Designing a small helical binder for ribosomal protein uS5

The chemical problem at this site on the small ribosomal subunit protein uS5 was to satisfy two kinds of surface at once. Lysines on the target's strands offered flexible positive charges, while a neighboring patch presented tyrosines and aliphatic side chains, bordered by polar groups. Every effect on binding described here came from calculation rather than experiment, as did every structure.

The target sequence was MYINNEEIFEEKVLQVNRVSKKTKGGNKIGFSVLVVVGDKKGKVGVGLGKARDVQSSIRKAILYAKKHMIKTPIANGTIPHEIFIKLGAAKILLKPASEGTGVIAGGPVRAVVEVAGIRNILSKILGTNNKASNVYATIEALKQLTEMQKRVSERSSVKSEKASATDKSKK

The starting binder, 69 residues long, was DDEDFDDFLEDEEEDLEYLAEEGEEDDEEFYDELANMYVEIIFYGKRHGEEEKAIELAKKAIEIAKKRQ

Here is the predicted structure of the unmutated complex.
């Protein structure tokens, strides 16, 4: 049994919506629950759970969030550089901040960065005020910080190979 | 992993069809829900590497918004 990475997931239920679904026998009532989870060490996930009761919806959302976590770089309690993200109508700006600044964020952004373990950050919601949309956009922004680092590394490798081939064709 | 996305697509398509038929009476709530569903569909499509399927479903959300107009 492997359980030495115990406990350390913080889970926040951000939204609980009651939904109706039309069926042949009439309307069916269900729930849609949005949660974020994180280890406060750079791992964060979001999950959407749909079930006939709130507790089942929460369990599904948490299970999905833990299964599909991303990792974001954290340096000195903050993100490494600013990033702007647009995801549909959601537009989020995140900026690094020095120690002592704290989390300057609206509720949806705050929830995500706190479970990720970011202690200092500046943020601005520039698009929709929809809480769920801004949660998704914030997660995407944090994922892109890691992807930007990966792309820079991969581009350097590809550029080195491409430059070599170009040099050969030059003469 | 792909099973999670297939379940998501099925649920979201059913929710879009419900919204198109029954709708929210308040226009603000109707368009806010559609905009959020669009964001969800695109987000999950990217997460699962299924952007083409996600964009196709997201276009349904846009069509529903246009029809109410």
């Amino acid at each position: 049994m492997y359980i030495n990475n115990e406990e350390i997931f913080e889970e926040k239920v951000l939204q609980v919506n009651r939904v109706s679904k039309k069926t042949k026998g009439g309307n069916k009532i269900g729930f849609s629950v949005l949660v974020v989870v994180g280890d406060k060490k750079g791992k964060v996930g979001v999950g959407l759970g749909k079930a006939r009761d709130v507790q089942s919806s929460i369990r599904k959302a948490i299970l999905y969030a833990k299964k599909h976590m991303i990792k974001t770089p954290i340096a000195n309690g903050t993100i490494p550089h600013e990033i702007f993200i647009k995801l549909g109508a959601a537009k989020i700006l995140l900026k690094p901040a020095s120690e002592g600044t704290g989390v300057i964020a609206g509720g949806p952004v705050r929830a995500v960065v706190e479970v990720a373990g970011i202690r200092n950050i500046l943020s601005k919601i520039l698009g929709t005020n929809n809480k769920a949309s801004n949660v998704y956009a914030t997660i995407e922004a944090l994922k892109q910080l890691t992807e930007m680092q990966k792309r820079v590394s991969e581009r350097s490798s590809v550029k080195s190979e491409k430059a070599s081939a170009t040099d050969k064709s030059k003469k | 992993d792909d099973e999670d996305f297939d379940d998501f697509l099925e649920d979201e398509e059913e929710d879009l069809e419900y919204l198109a038929e029954e709708g929210e009476e308040d226009d603000e709530e109707f368009y806010d829900e559609l905009a959020n569903m669009y964001v969800e569909i695109i987000f999950y499509g990217k997460r699962h590497g299924e952007e083409e399927k996600a964009i196709e479903l997201a276009k349904k959300a846009i069509e529903i918004a246009k029809k109410r107009q």

In the starting model, the binder's acidic first helix faced target K21, K22 and K50, and its second helix ran from target N130 across Y136 to Y64. Each design made replacements in the running best, initially this starting binder.

The first design combined D4N and D11W, which left the predicted hold on the target far looser. Binder D4 had paired with target K67 and hydrogen-bonded to H68, while D11 grazed K50. Removing negative charge opposite lysines may have hurt, but the variant could not be placed reliably, and it was dropped.

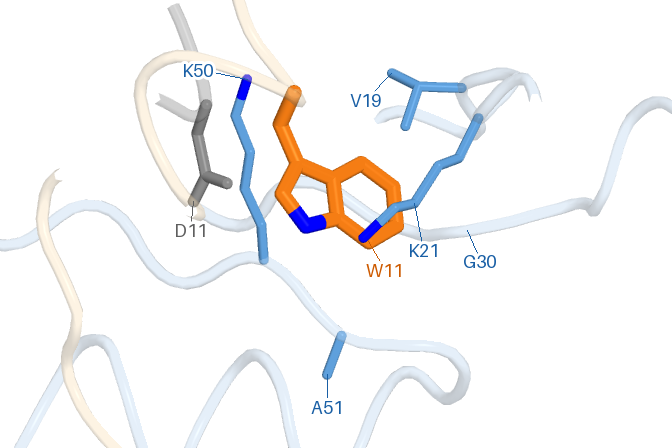
D11W is shown near target K21 and K50, with the old side chain gray, the new one orange and target residues blue. The close-ups each come from a single predicted structure, whose polar contacts are dashed; a bond that most other predictions lack is treated as absent in the text.

Our calculations indicated that D15E with A35E strongly favored complex formation. In the first helix, the longer E15 kept the salt bridge to target K50 and also reached V19. In the second, A35 had only brushed target S133, whereas E35 hydrogen-bonded to T128 and S133 and lay against N130. Extra reach and new polar partners plausibly explained the gain, though neither replacement was tested alone. Binder D11 also found target K21, while D4 lost its bonds to K67 and H68. This became the running best.

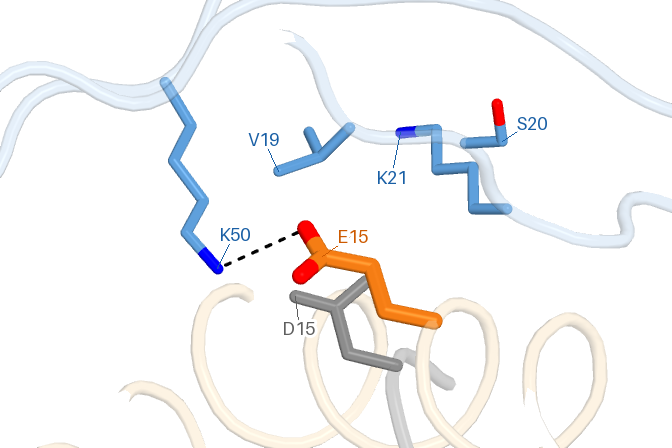
D15E is shown with target V19, S20, K21 and K50.

With D11R and E12D, recognition of the target was expected to continue essentially unaltered. The shorter binder D12 still paired with target K50. R11 traded a salt bridge with target K21 for like-charge proximity to K21 and K60, perhaps offset by resting against K50. The running best stayed.

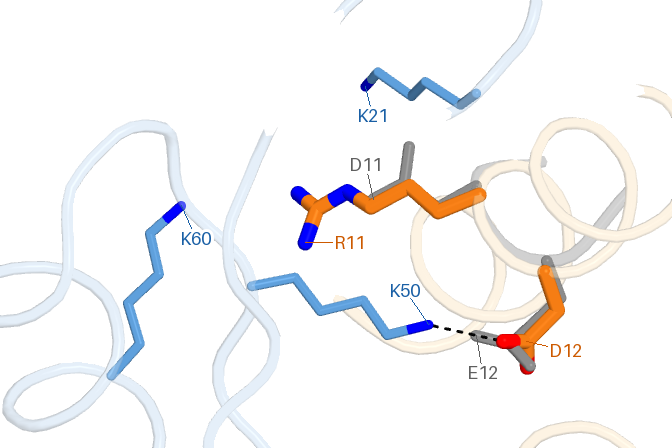
D11R and E12D are shown with target K21, K50 and K60.

E21Q with R47Y likely disfavored complex formation severely. Binder E21 had formed a salt bridge with target K22, and R47, in the second helix, had leaned on H68. Both replacements removed a charge, but without a trustworthy model the cause remained open, and neither was kept.

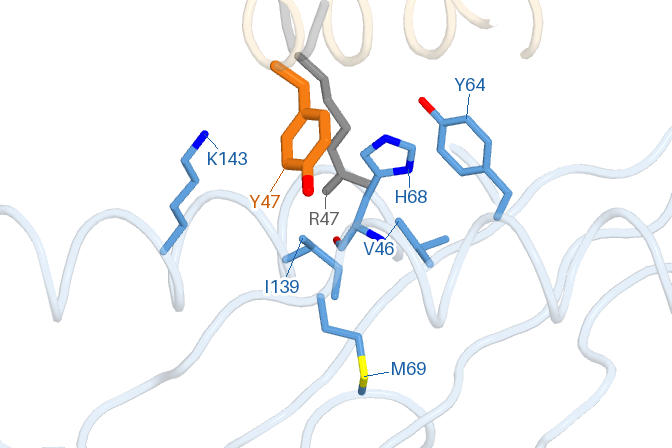
R47Y is shown among target Y64, H68 and K143.

E17Y with H48Q was likely a major setback. Binder E17 had rested against target K22, and H48 had hydrogen-bonded to Y64. Glutamine can also form hydrogen bonds, but no dependable arrangement emerged to show whether it did. The pair was discarded.

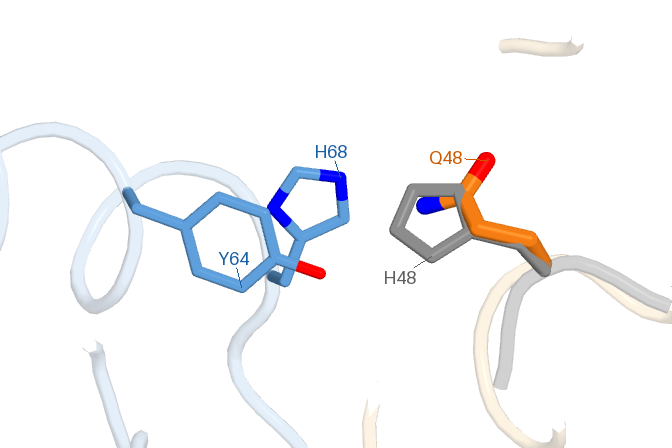
H48Q is shown near target Y64 and H68, with the variant laid onto the earlier design's pose.

For E14V with E40D, the predicted binding outlook was strongly negative. Binder E14 had lain along target K21 and K22, bonding backbone to backbone with K22, while E40 covered L48 and Y136 and paired with K50. Valine suits helices less well and aspartate has less reach, but with the placement uncertain these remained guesses. Neither went forward.

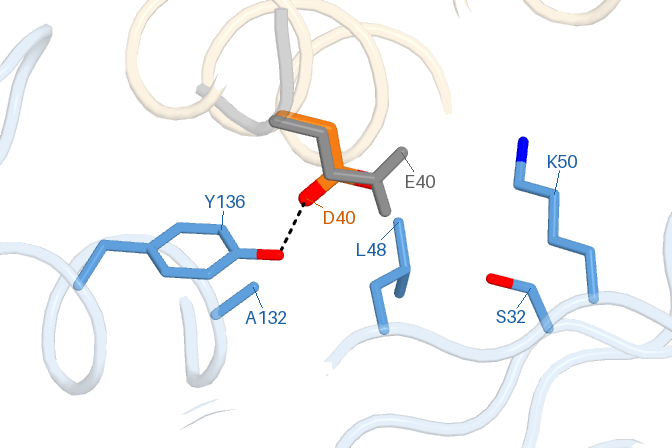
E40D is shown with target L48, K50 and Y136.

V39Q with F43I left the modelled hold much looser. In the second helix, binder V39 had nestled among target L87, A132, S133 and Y136, and F43 against V46, Y136 and I139. A polar amide and the loss of a ring may have suited this largely nonpolar patch poorly, though no reliable complex showed it. Both were dropped.

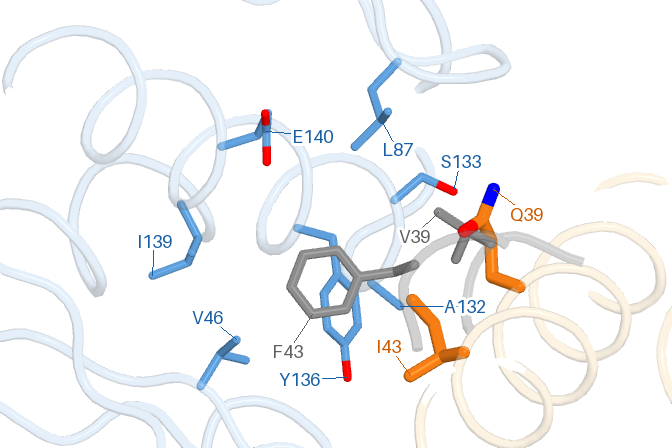
V39Q and F43I are shown with target V46, L87, Y136 and I139.

The calculations indicated that Y18V with E40P disfavored complex formation. Binder Y18 had spanned target S20, K21, K22 and N27, and valine no longer reached N27. P40 still touched target L48 and Y136 but gave up the K50 salt bridge, and proline may also have strained the helix. The running best stood.

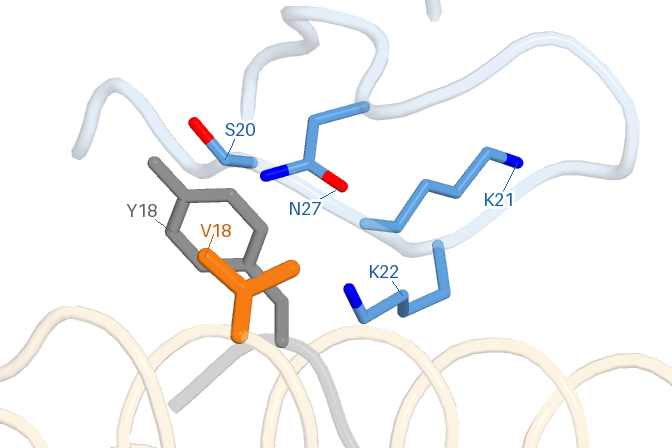
Y18V is shown with target S20, K21, K22 and N27.

With E15Y and E35L, recognition was predicted to deteriorate sharply. Binder Y15 touched target K50 without a salt bridge, and L35 touched N130 but could not hydrogen-bond to T128 or S133. The binder moved on the target, suggesting that these glutamates had helped locate it. This design was set aside.

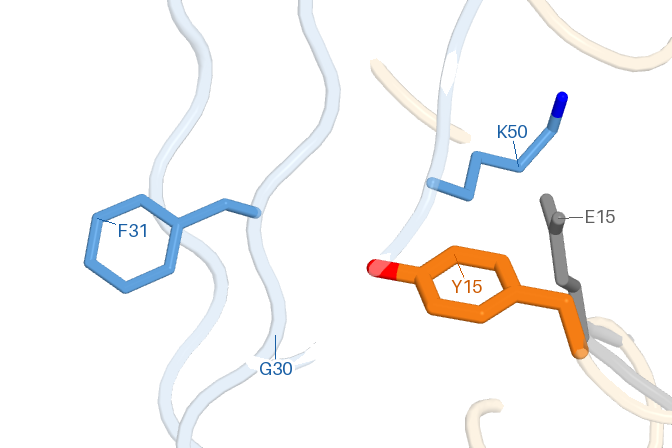
E15Y is shown near target G30, F31 and K50, with the old binder laid onto the new pose.

E14K with H48W likely weighed heavily against complex formation. Binder K14 lost steady contact with the target, perhaps repelled by K21 and K22, while W48 leaned on target H68 instead of bonding to Y64. The binder settled differently, losing its salt bridges from D11 and E15, and the pair was rejected.

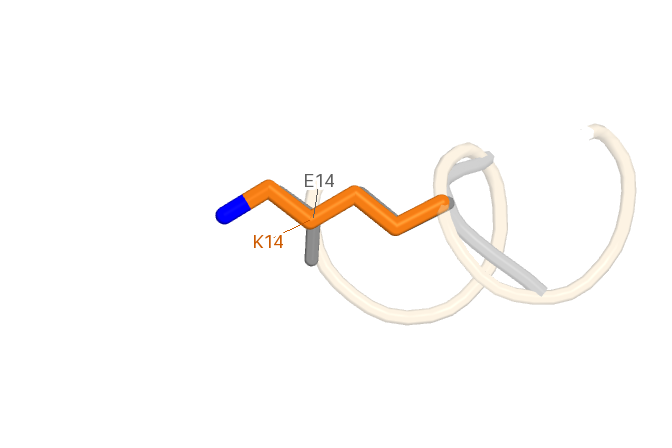
E14K is shown with the old binder laid onto the new pose and no target residue near enough to draw.

E33K with E35A was likely a large setback. Binder position 33 only skimmed the target, near N17 and V19 before and R18 afterward. Alanine at 35 gave up the hydrogen bonds to target T128 and S133, which seemed the more probable cause. Neither was retained.

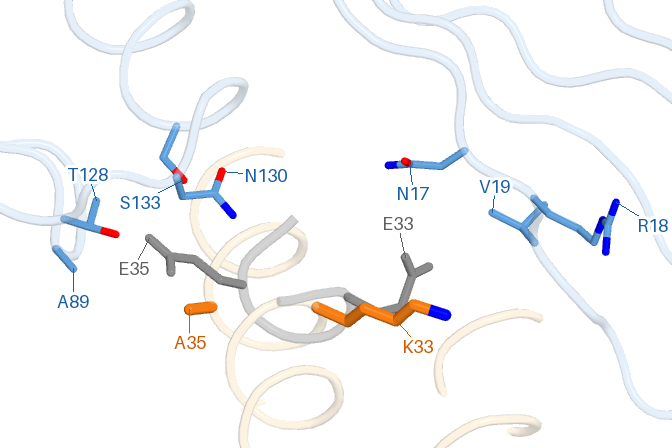
E33K and E35A are shown with target R18, T128, N130 and S133.

For K46E with R47N, the computed outlook was very unfavorable. Binder K46, in the second helix, had paired with target E140, and glutamate put like charges together. N47 exchanged contact with target H68 for a hydrogen bond to Y64, apparently too little compensation. The running best remained.

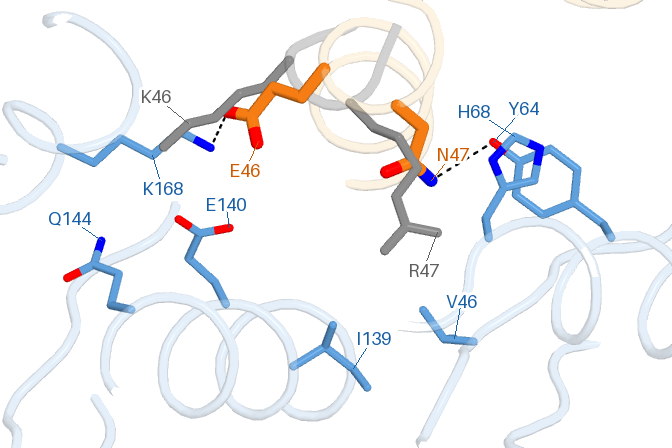
K46E and R47N are shown with target Y64, H68 and E140.

E14G with Y44F left the predicted hold about as it was. Binder G14 kept the backbone bond to target K22, which needs no side chain. F44 lost the hydroxyl's bonds to the target's L48 backbone and Y136, but its ring still lay against L48, Y64 and Y136. The hydroxyl thus looked dispensable, although the design was not adopted.

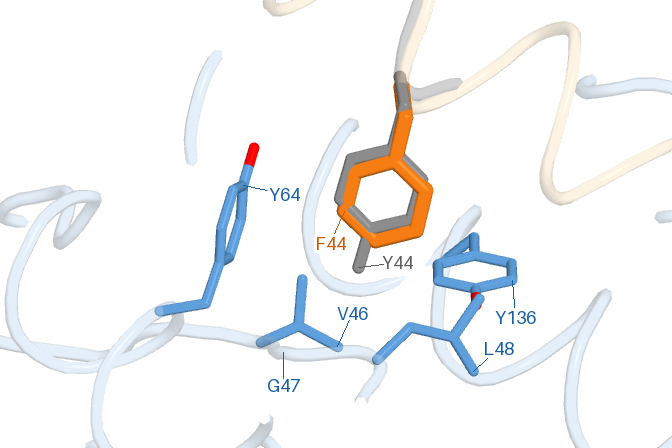
Y44F is shown with target L48, Y64 and Y136.

By our calculations, E21Q with E40H disfavored complex formation. Binder Q21 still touched target K22, and H40 still covered L48 and Y136, adding a hydrogen bond to Y136. The salt bridges to target K22 and K50 were gone, however, which probably accounted for the decline. Neither was carried forward.

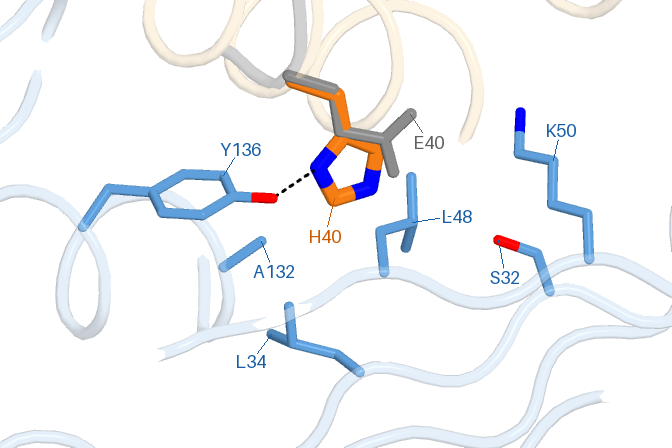
E40H is shown with target L48, K50 and Y136.

With D32E and E35A, recognition was expected to fall steeply. Binder D32 had hydrogen-bonded to target N130, which the longer glutamate merely grazed, and A35 again made no lasting contact. This polar edge seemed to need the right length as well as the right charge. The pair was dropped.

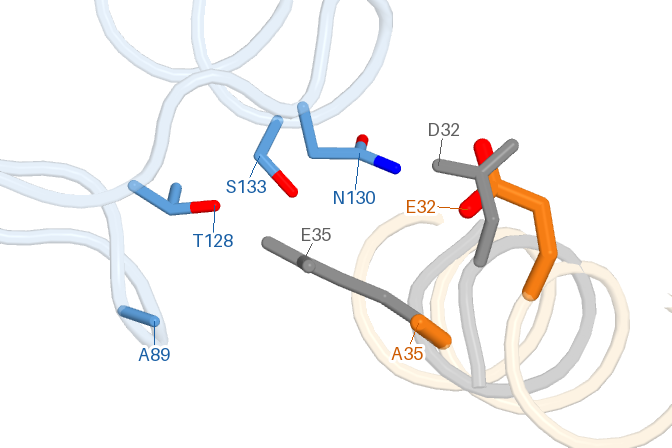
D32E and E35A are shown with target T128, N130 and S133.

F8Y with K46M likely disfavored complex formation greatly. Binder F8, in the first helix, had scarcely met target L48, whereas K46 had paired with E140, as neutral methionine cannot. That made K46M the stronger suspect, but the complex was too uncertain to tell. Neither was kept.

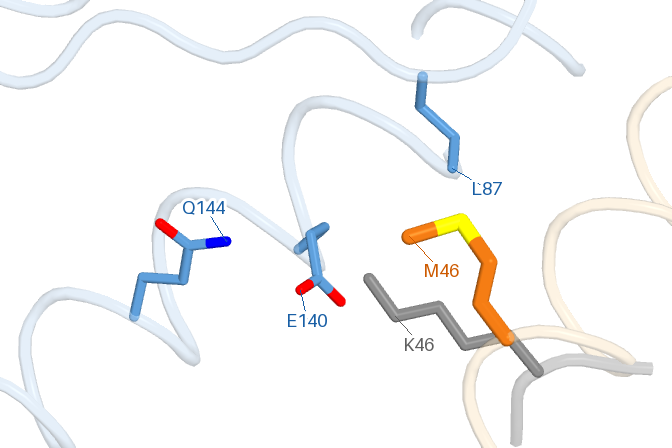
K46M is shown with target L87, E140 and Q144.

Y18S with F43I was likely a severe setback. Binder S18 hydrogen-bonded to the target backbone at S20 and K22 but lost N27. I43 touched target L87 and Y136 but no longer V46 or I139. The smaller side chains apparently could not replace the broad rings, and the running best held.

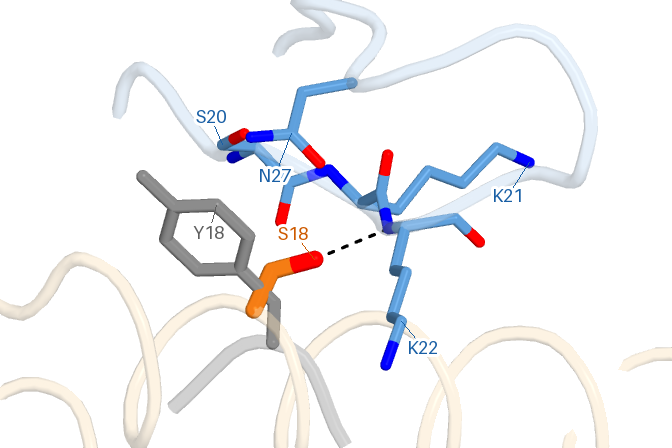
Y18S is shown with target S20, K21, K22 and N27.

For V39A with Y44F, the predicted binding outlook was positive. Binder A39 stayed against target S133 and Y136 while releasing L87 and A132, and F44 kept the ring contacts with L48, Y64 and Y136. Binder Y38 now met target G88 and I42 met L87, although E35 lost its bond to S133. Since Y44F had been neutral alongside E14G, the smaller alanine may have let the helix seat better, but it was never tested alone. This became the running best.

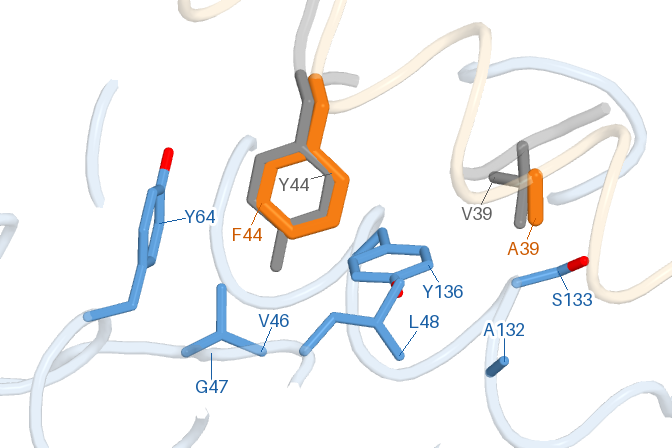
V39A and Y44F are shown with target L48, Y64, S133 and Y136.

F44L with R47S left the computed hold far looser. Binder L44 retained only target Y64, losing L48 and Y136. Binder R47 had by then rested on Y64, whereas serine just brushed K143, and the salt bridge from binder K46 to target E140 also vanished. Reduced coverage plausibly explained the loss, and both were discarded.

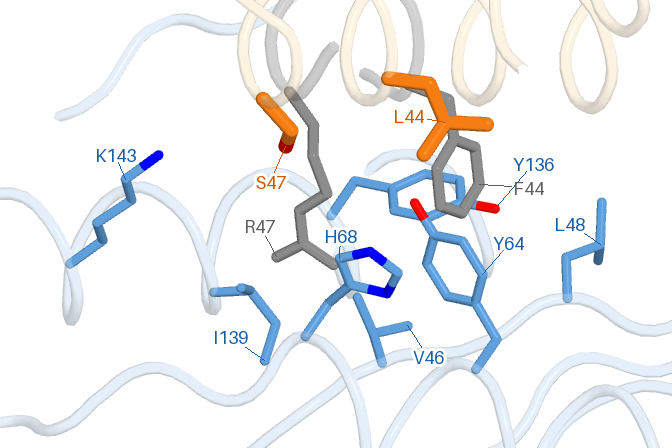
F44L and R47S are shown with target L48, Y64, Y136 and K143.

The best design overall carried D15E, A35E, V39A and Y44F. It had a confidently modelled interface and was predicted to bind far better than the start.

Its sequence was DDEDFDDFLEDEEEELEYLAEEGEEDDEEFYDELENMYAEIIFFGKRHGEEEKAIELAKKAIEIAKKRQ

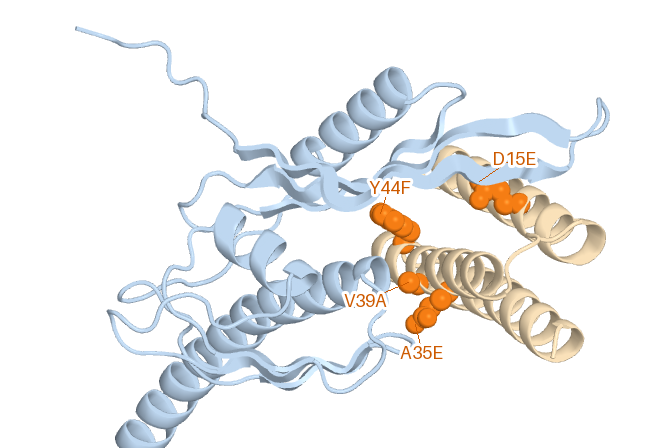
The final complex is shown with the target pale blue, the binder pale orange and side chains differing from the start as orange spheres.

Because replacements came in pairs, the preferences at single positions remained inferences. Facing the target's lysines, the predictions favored binder glutamates at 15 and 40 for K50 and at 21 for K22, with a broad tyrosine at 18 reaching from S20 to N27. At the polar edge, they favored binder D32 for target N130 and E35 for T128. Over the nonpolar patch around target Y136, they favored a small alanine at binder 39 and aromatic rings at 43 and 44, with no hydroxyl needed at 44. Beyond these, they favored binder K46 opposite target E140, and R47 and H48 beside Y64.

Binder positions 11 and 12 appeared more forgiving, and 14 tolerated glycine, though designs with valine or lysine there fared badly. The predictions argued against shrinking the binder's rings at 18, 43 and 44, removing its glutamates at 15, 35 and 40, or neutralizing or reversing the charge at 46.